A methionine near the start of a short helix sat among the strands and loops that formed the binding site on this target, a surface-adhesin E family protein from the Burkholderia cepacia complex.

Target sequence: MKKKKILLGIAFLLCANAHASDWKHLGNGPNNEMMWVDDSSIRFSGGHAKAWFLENYTSPKPVAATYPQKFVSSMKQLDLFDCDQGTLGIAQSIQTSYANGEGEVVLSSSLPPSAVQYEDVVPDSMGEAMLAYVCARRPSAPLKPKKSGAPAM

Starting minibinder, 93 residues: DDDEDYEYNLVLKVKVSKKAKKISEEDKIKLNQFVLKFQRLQRDIKFNAKEDKKKEKKLMKELEKIMRAEFDKQFGKKKGLKLEVTLVEIPKQ

Predicted structure:
């Protein structure tokens, strides 16, 4: 009795933690595309950040120019960020037939992190909003040696 | 003028010829870099053009030319890869 209850509780918590997402509305594009960020996916490591984004389209978009014509209604995107340089690059893109990243995966592309091409954000773009949102959540770095004029710890 | 309620997309398809059976992992990485770069550039064009549909269409046509030139430069016919790209009009809902 006790052993089974503990095992079930642990399994439930692990599943919830592994699949929990926290989609926050980031803004809309000029064609009323809804852009979302998964707050729970934001990670900082090695001077870079990463986060998952979801874009829901208001109209299905074609992804093939020839037979058969396929359409997508959403895209999930993993972006990498350099908050110090103000740059970002796309590491993964997953385009699906239904909204919210659901349905058939119609198109996907991915890169290992070392191959991601970082570029400057365009002012007043969704890329700038993405960078600002993620980088505003960067943890304060522990104090390091060699701060000119900085107070001692 | 009468196209006020459209958005414009570039639709890409990369075709592999019979000669290109030997696509290396490095070439796959370069193809993914190409696709993801131009996916982002299309989004940037839409934000830059905002409410001006004639500007959006013009910029997408210019991007198509750049995409074709860049693809030919990086991959060319020597690798047996061909880019098909089409500018499409999508009615807004």

All structures and binding outcomes here were predicted by computer, and none was measured.

The binder's first helix lay across the site, with Leu36 against the target's Ile90 and Leu111, and Phe47 against that methionine, Met126. Its two strands met the target loop around Lys61 and Pro62. Each variant was made from the running best, initially this design, and compared with it.

## Variant 1: Phe47 to Tyr, Lys92 to Arg

The binder's Phe47 rested against the target's Gly29, Pro30, Ser125 and Met126, while Lys92, in its tail, touched target Asn31. The double substitution ranked far worse. No reliable binding arrangement emerged. A hydroxyl on the ring may have been hard to bury, but the effects of the two changes could not be separated.

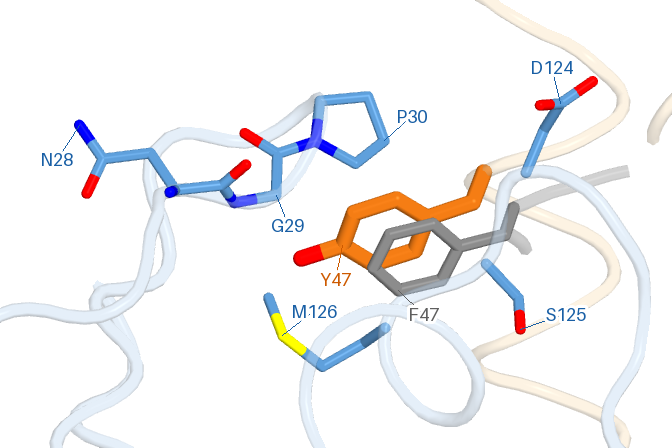
Phe47 to Tyr, with the old side chain gray, the new one orange, and target residues including Pro30 and Met126 blue. Here and below, any dashes link polar atoms that lie close in one sampled model; only those that persist from model to model count as bonds in the text.

## Variant 2: Phe47 to Trp

The same phenylalanine, between the target's Pro30 and Met126, was now replaced alone. This variant came out ahead in the prediction and became the running best. Trp47 kept the old ring's partners and also reached target Asn28, suggesting that a broader aromatic face covered this patch more fully. Elsewhere, binder Lys37 gained packing against target Glu119, while binder Arg43 lost its salt bridge to target Glu55.

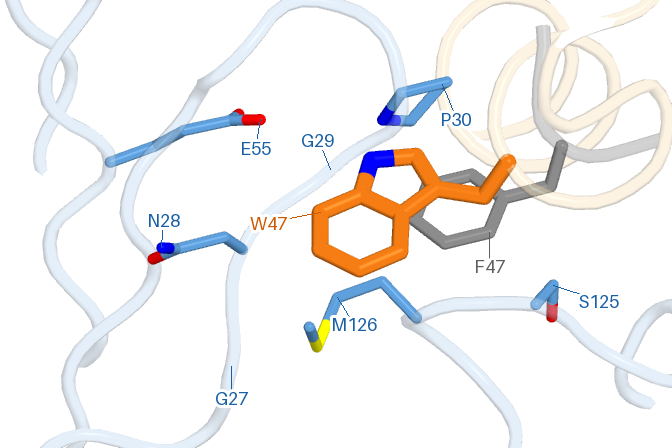
Phe47 to Trp beside target Asn28, Gly29, Pro30, Ser125 and Met126.

## Variant 3: Gln33 to Met

In the binder's first helix, Gln33 lay against target Leu111 and Gln117 and hydrogen-bonded to the backbone of Ala115. Predicted affinity fell sharply with methionine. The binder shifted, bringing Met33 against the target's Ile90, Ala91, Gln92, Ser109 and Leu111, and binder Glu7 lost its salt bridge to target Lys61. Methionine lacks glutamine's amide, whose hydrogen bond may have held the helix in register.

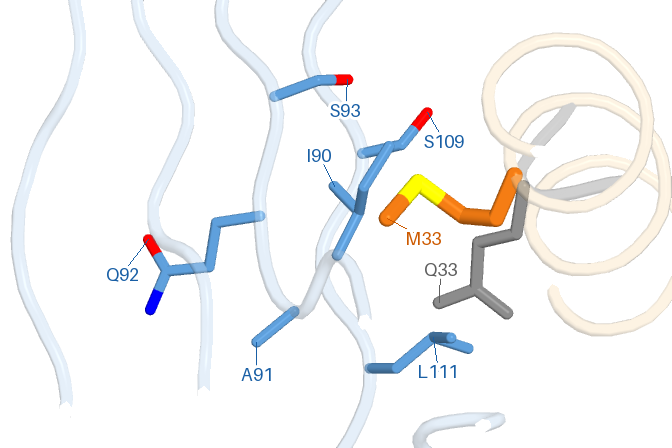
Gln33 to Met near target Ile90, Ala91, Gln92 and Leu111, with the old binder laid onto the new pose.

## Variant 4: Ile29 to Tyr, Gln39 to Glu

On the same helix, Ile29 grazed target Leu111 and Ala115, while Gln39 touched target Met75 and hydrogen-bonded to Ser93 and Gln95. The pair scored far below the running best, and the binder could not be placed with confidence. Either a partly buried charge at 39 or a bulky ring at 29 could have been responsible.

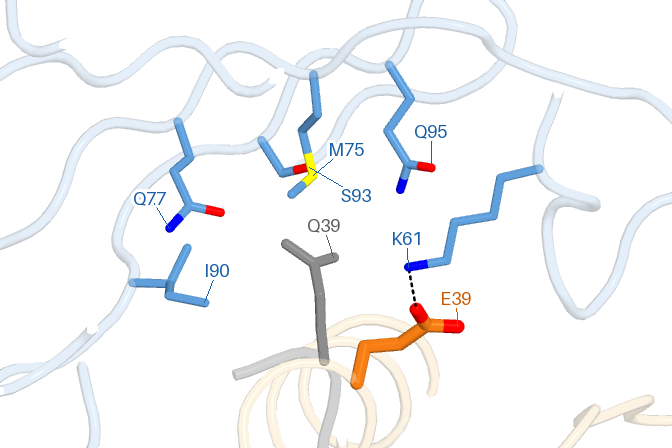
Gln39 to Glu among target Met75, Gln77, Ser93 and Gln95.

## Variant 5: Arg43 to Glu

The binder's Arg43, a helical turn further along, made only glancing contact with target residues including Met35, Glu55 and Met126. With its charge reversed, the design was predicted to bind worse. Glu43 touched Met126 but lay close to the target's Glu33 and Glu55, so repulsion between carboxylates was the likely cost.

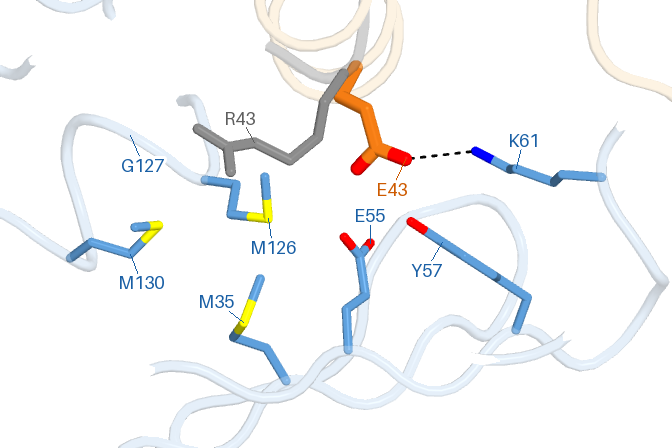
Arg43 to Glu near target Met35, Glu55 and Met126.

## Variant 6: Glu7 to Trp

From the binder's first strand, Glu7 touched target Asn31 and formed a salt bridge with Lys61, although it also sat near the target's acidic Glu33. The variant came out far behind in the prediction. Trp7 lay against target Asn31, Ser59 and Lys61, while binder Val11 lost contact with target Pro62 and Val63. Aromatic packing apparently could not compensate for the missing charge pair and disturbed strand contacts.

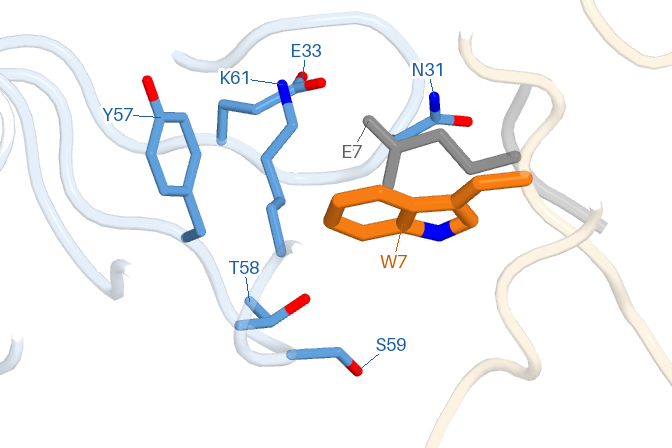
Glu7 to Trp beside target Asn31, Ser59 and Lys61.

## Variant 7: Gln33 to Asp

This substitution again removed the binder glutamine that met target Leu111, Ala115 and Gln117. It ranked far worse, leaving no dependable complex to inspect. Aspartate is shorter, charged and unable to donate a hydrogen bond. Together with the methionine result, this suggested that the position depended on glutamine's reach and neutral amide.

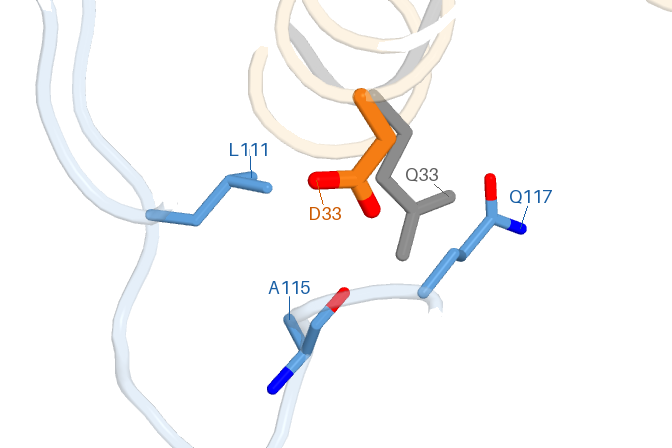
Gln33 to Asp near target Leu111, Ala115 and Gln117, with the variant laid onto the earlier design's pose.

## Variant 8: Lys37 to Tyr, Gln93 to His

Lys37, on the binder's first helix, formed a salt bridge with target Glu119, and the terminal Gln93 brushed target Thr58 and Ser59. A large fall in predicted affinity followed. Tyr37 still touched Glu119, but His93 found no lasting partner, and binder Arg40 also lost its salt bridge to Glu119. Leaving that carboxylate unpaired was a plausible cause, though neither substitution was tested alone.

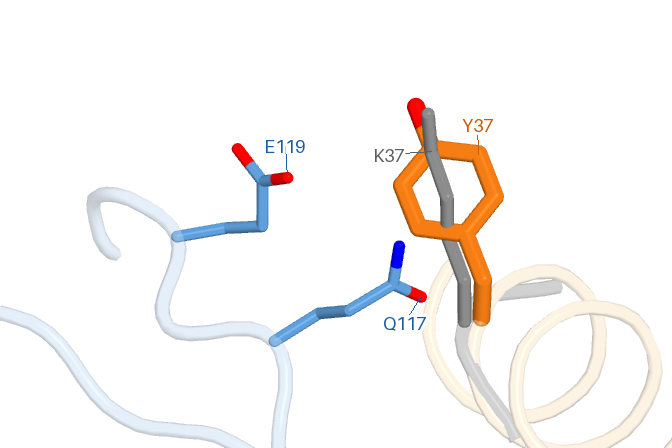
Lys37 to Tyr beside target Gln117 and Glu119.

## Variant 9: Glu7 to Leu, Arg40 to Tyr

Binder Glu7 paired with target Lys61, while binder Arg40 lay across target Leu88 and Ile90 and paired with Glu119. Replacing both gave a design predicted to bind much worse. Leu7 retained only target Asn31, and Tyr40 only target Leu88. Binder Asp44 also lost its hydrogen bond to the backbone of target Gly127. The missing salt bridges probably mattered, in unknown proportions.

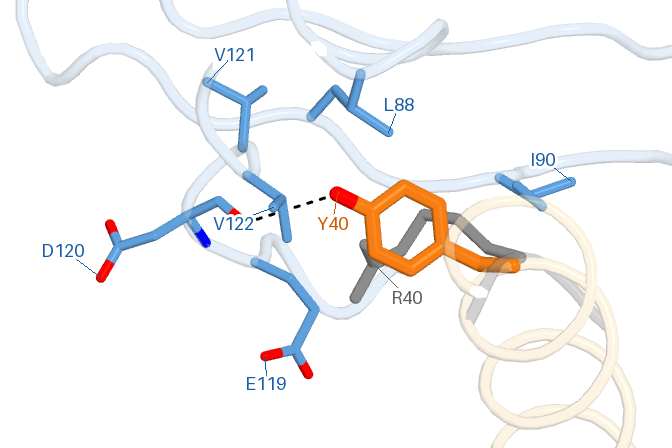
Arg40 to Tyr near target Leu88, Ile90 and Glu119.

## Variant 10: Lys37 to Asn, Lys92 to Arg

The binder's Lys37 was paired with target Glu119, whereas its Lys92 only skimmed target Pro30 and Asn31. This combination scored far below the running best, with no trustworthy placement on the target. Short, neutral asparagine could not have preserved the salt bridge. However, Arg92 had also been present in the first variant, so it remained a possible cause in both.

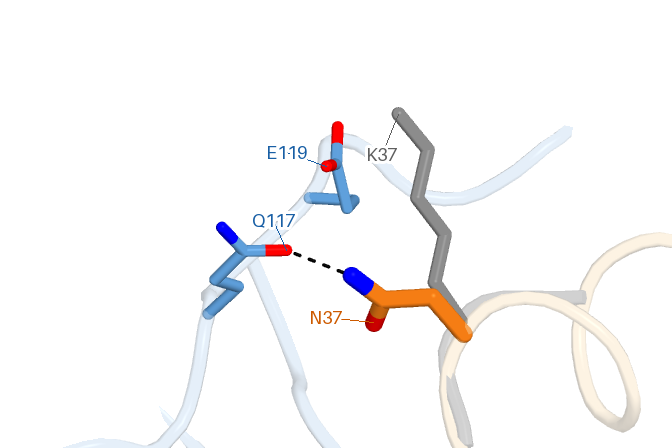
Lys37 to Asn beside target Gln117 and Glu119.

## Variant 11: Val11 to Leu, Val35 to Lys

Val11, on the binder's first strand, lay along the target loop from Pro62 to Ala65, and Val35, on its first helix, grazed target Ser109. Predicted affinity rose, and both substitutions joined Trp47 in the running best. Leu11 touched only Pro62, and Lys35 had no consistent target contact. Meanwhile, binder Lys13 reached target Ala65, and binder Lys92 engaged target Pro30 and Asn31. A small readjustment may have helped, but the contacts did not clearly explain the gain or assign it to either change.

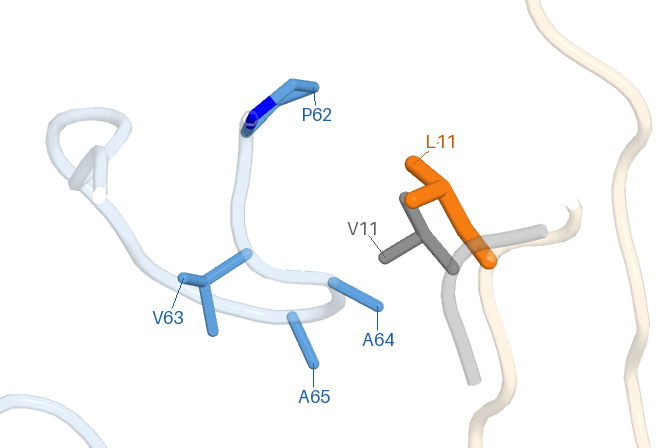
Val11 to Leu along target Pro62, Val63, Ala64 and Ala65.

## Variant 12: Lys92 to Leu

In the binder's tail, Lys92 now hydrogen-bonded to the backbone of target Pro30 and rested on Asn31. The leucine variant ranked about level and was not kept. Leu92 held the Asn31 contact without the hydrogen bond, while binder Glu7 and Glu56 gained hydrogen bonds to Asn31, perhaps offsetting the loss.

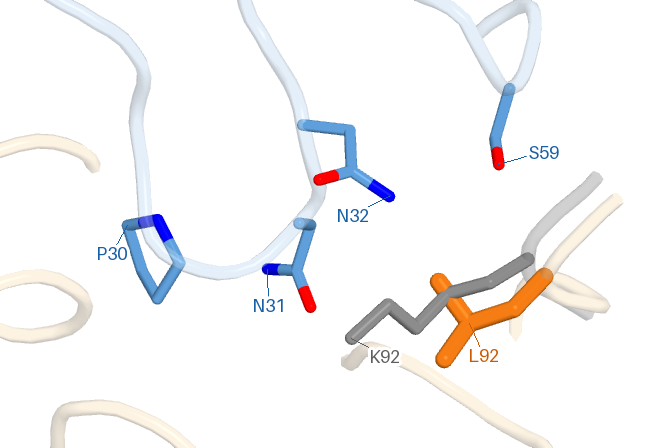
Lys92 to Leu near target Pro30 and Asn31.

## Variant 13: Gln74 to Lys

Gln74 sat on the binder's second helix, without a regular partner on the target. Predicted binding was essentially unchanged, and the running best stood. Lys74 also stayed clear of the target, presumably too distant for its charge to matter.

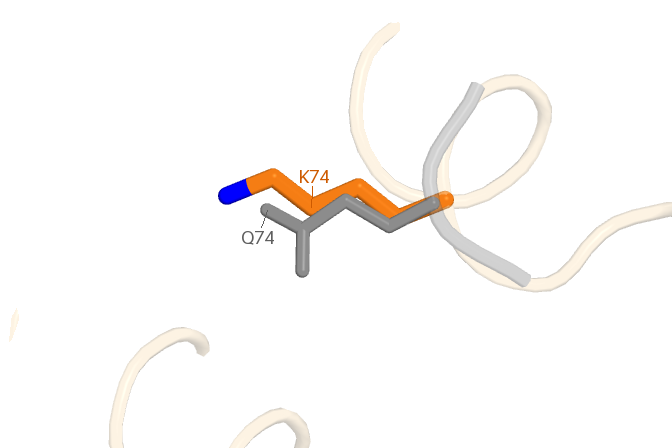
Gln74 to Lys, with no target residue close enough to be drawn.

## Variant 14: Leu36 to Phe, Arg43 to Met

Along the binder's first helix, Leu36 nestled against target Ile90, Ser109 and Leu111, and Arg43 touched target Met126. The prediction put this variant far behind and offered no convincing binding geometry. A rigid phenyl ring may have crowded the leucine's patch, or losing the positive charge at 43 may have hurt near the target's glutamates.

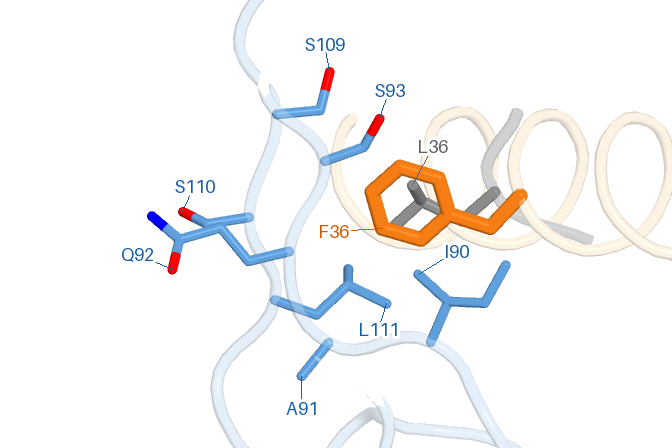
Leu36 to Phe among target Ile90, Ser109 and Leu111.

## Variant 15: Asp72 to Glu

Asp72, on the binder's second helix, made no sustained contact with the target. The variant scored on a par with the running best and was set aside. Glu72 found no partner either, as might be expected of a slightly longer acid outside the interface.

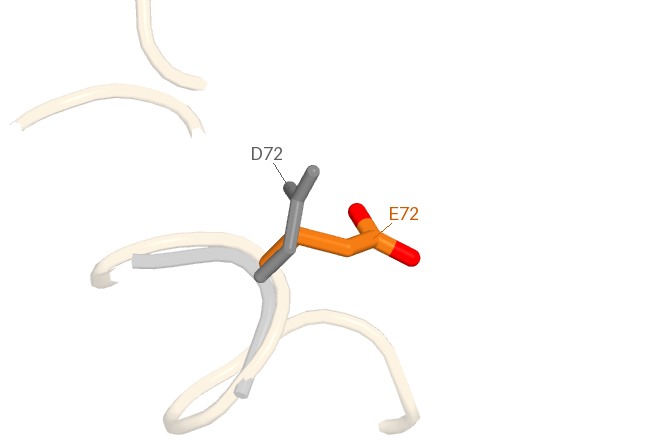
Asp72 to Glu, with no target residue near enough to show.

## Variant 16: Lys46 to Arg

The binder's Lys46, next to Trp47, lay near another positive charge, target Lys61. With arginine there, the design ranked worse. Arg46 only brushed the target's Pro30, Asn31 and Glu33. The charge was conserved, and these faint contacts did not explain the decline.

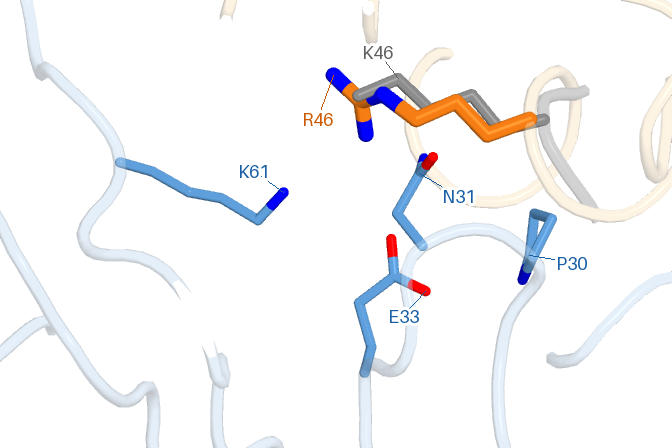
Lys46 to Arg near target Pro30, Asn31, Glu33 and Lys61.

## Variant 17: Lys92 to Tyr

The binder's tail lysine, which met target Pro30 and Asn31, was next exchanged for an aromatic residue. Predicted affinity held roughly steady, so lysine stayed. Tyr92 hydrogen-bonded to target Asn31 and touched Thr58, giving up the bond to Pro30. Like the leucine result, this suggested that the position did not require a positive charge.

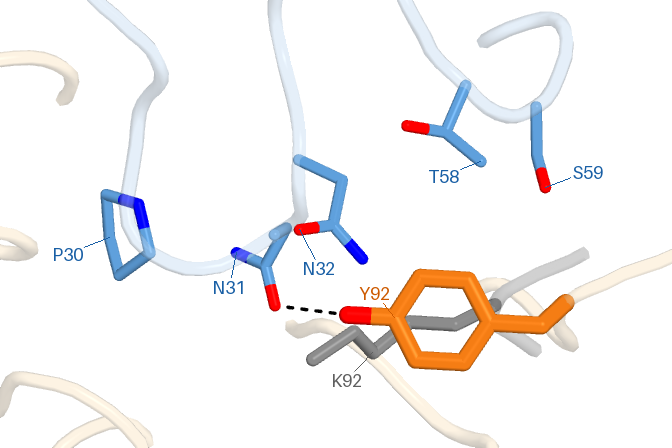
Lys92 to Tyr beside target Pro30, Asn31 and Thr58.

## Variant 18: Ile90 to Leu

The binder's own Ile90, on its second strand, leaned on target Lys61 and Pro62. Its replacement ranked about the same and was not carried forward. Leu90 kept only Pro62, while binder Arg43 gained contact with target Met35. Either hydrophobic isomer seemed adequate against the proline ring.

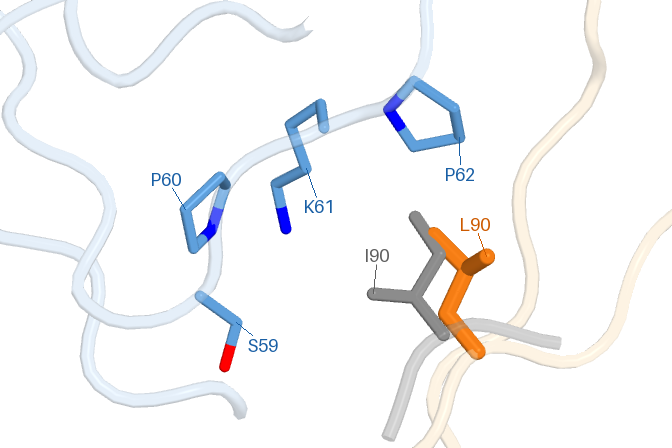
Binder Ile90 to Leu beside target Lys61 and Pro62.

## The overall best and what the target favored

The best design was variant 11, which carried Val11 to Leu, Val35 to Lys and Phe47 to Trp. It ranked far better than the start, and its interface was predicted with confidence.

Final sequence: DDDEDYEYNLLLKVKVSKKAKKISEEDKIKLNQFKLKFQRLQRDIKWNAKEDKKKEKKLMKELEKIMRAEFDKQFGKKKGLKLEVTLVEIPKQ

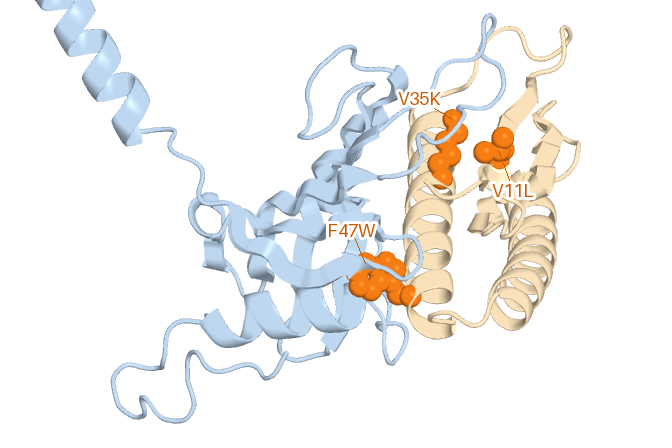
The final complex, with the target pale blue, the binder pale orange, and side chains that differ from the start as orange spheres.

The predictions favored a binder helix that combined hydrophobic packing with well-placed polar groups. Position 47 did best with tryptophan, spanning the target's Asn28 to Pro30 and Met126, the only gain traced to a single substitution. Position 33 favored glutamine, bonded to the backbone of target Ala115. Variants with paired substitutions gave less direct support for keeping leucine at 36 against target Ile90 and Leu111, a neutral amide at 39 near target Ser93, and positive side chains at 37 and 40 beside target Glu119.

On the binder's strands, the predictions favored glutamate at 7, opposite target Lys61, and accommodated aliphatic residues at 11 and 90 against target Pro62, with Leu11 tested only alongside Lys35. Binder positions 72 and 74 were indifferent to the changes tried, and 92 accepted leucine or tyrosine. The choices to avoid, by these predictions, were an acid at 43 near the target's Glu33 and Glu55, arginine at 46, methionine or aspartate at 33, and uncharged replacements for the residues paired with the target's Lys61 and Glu119.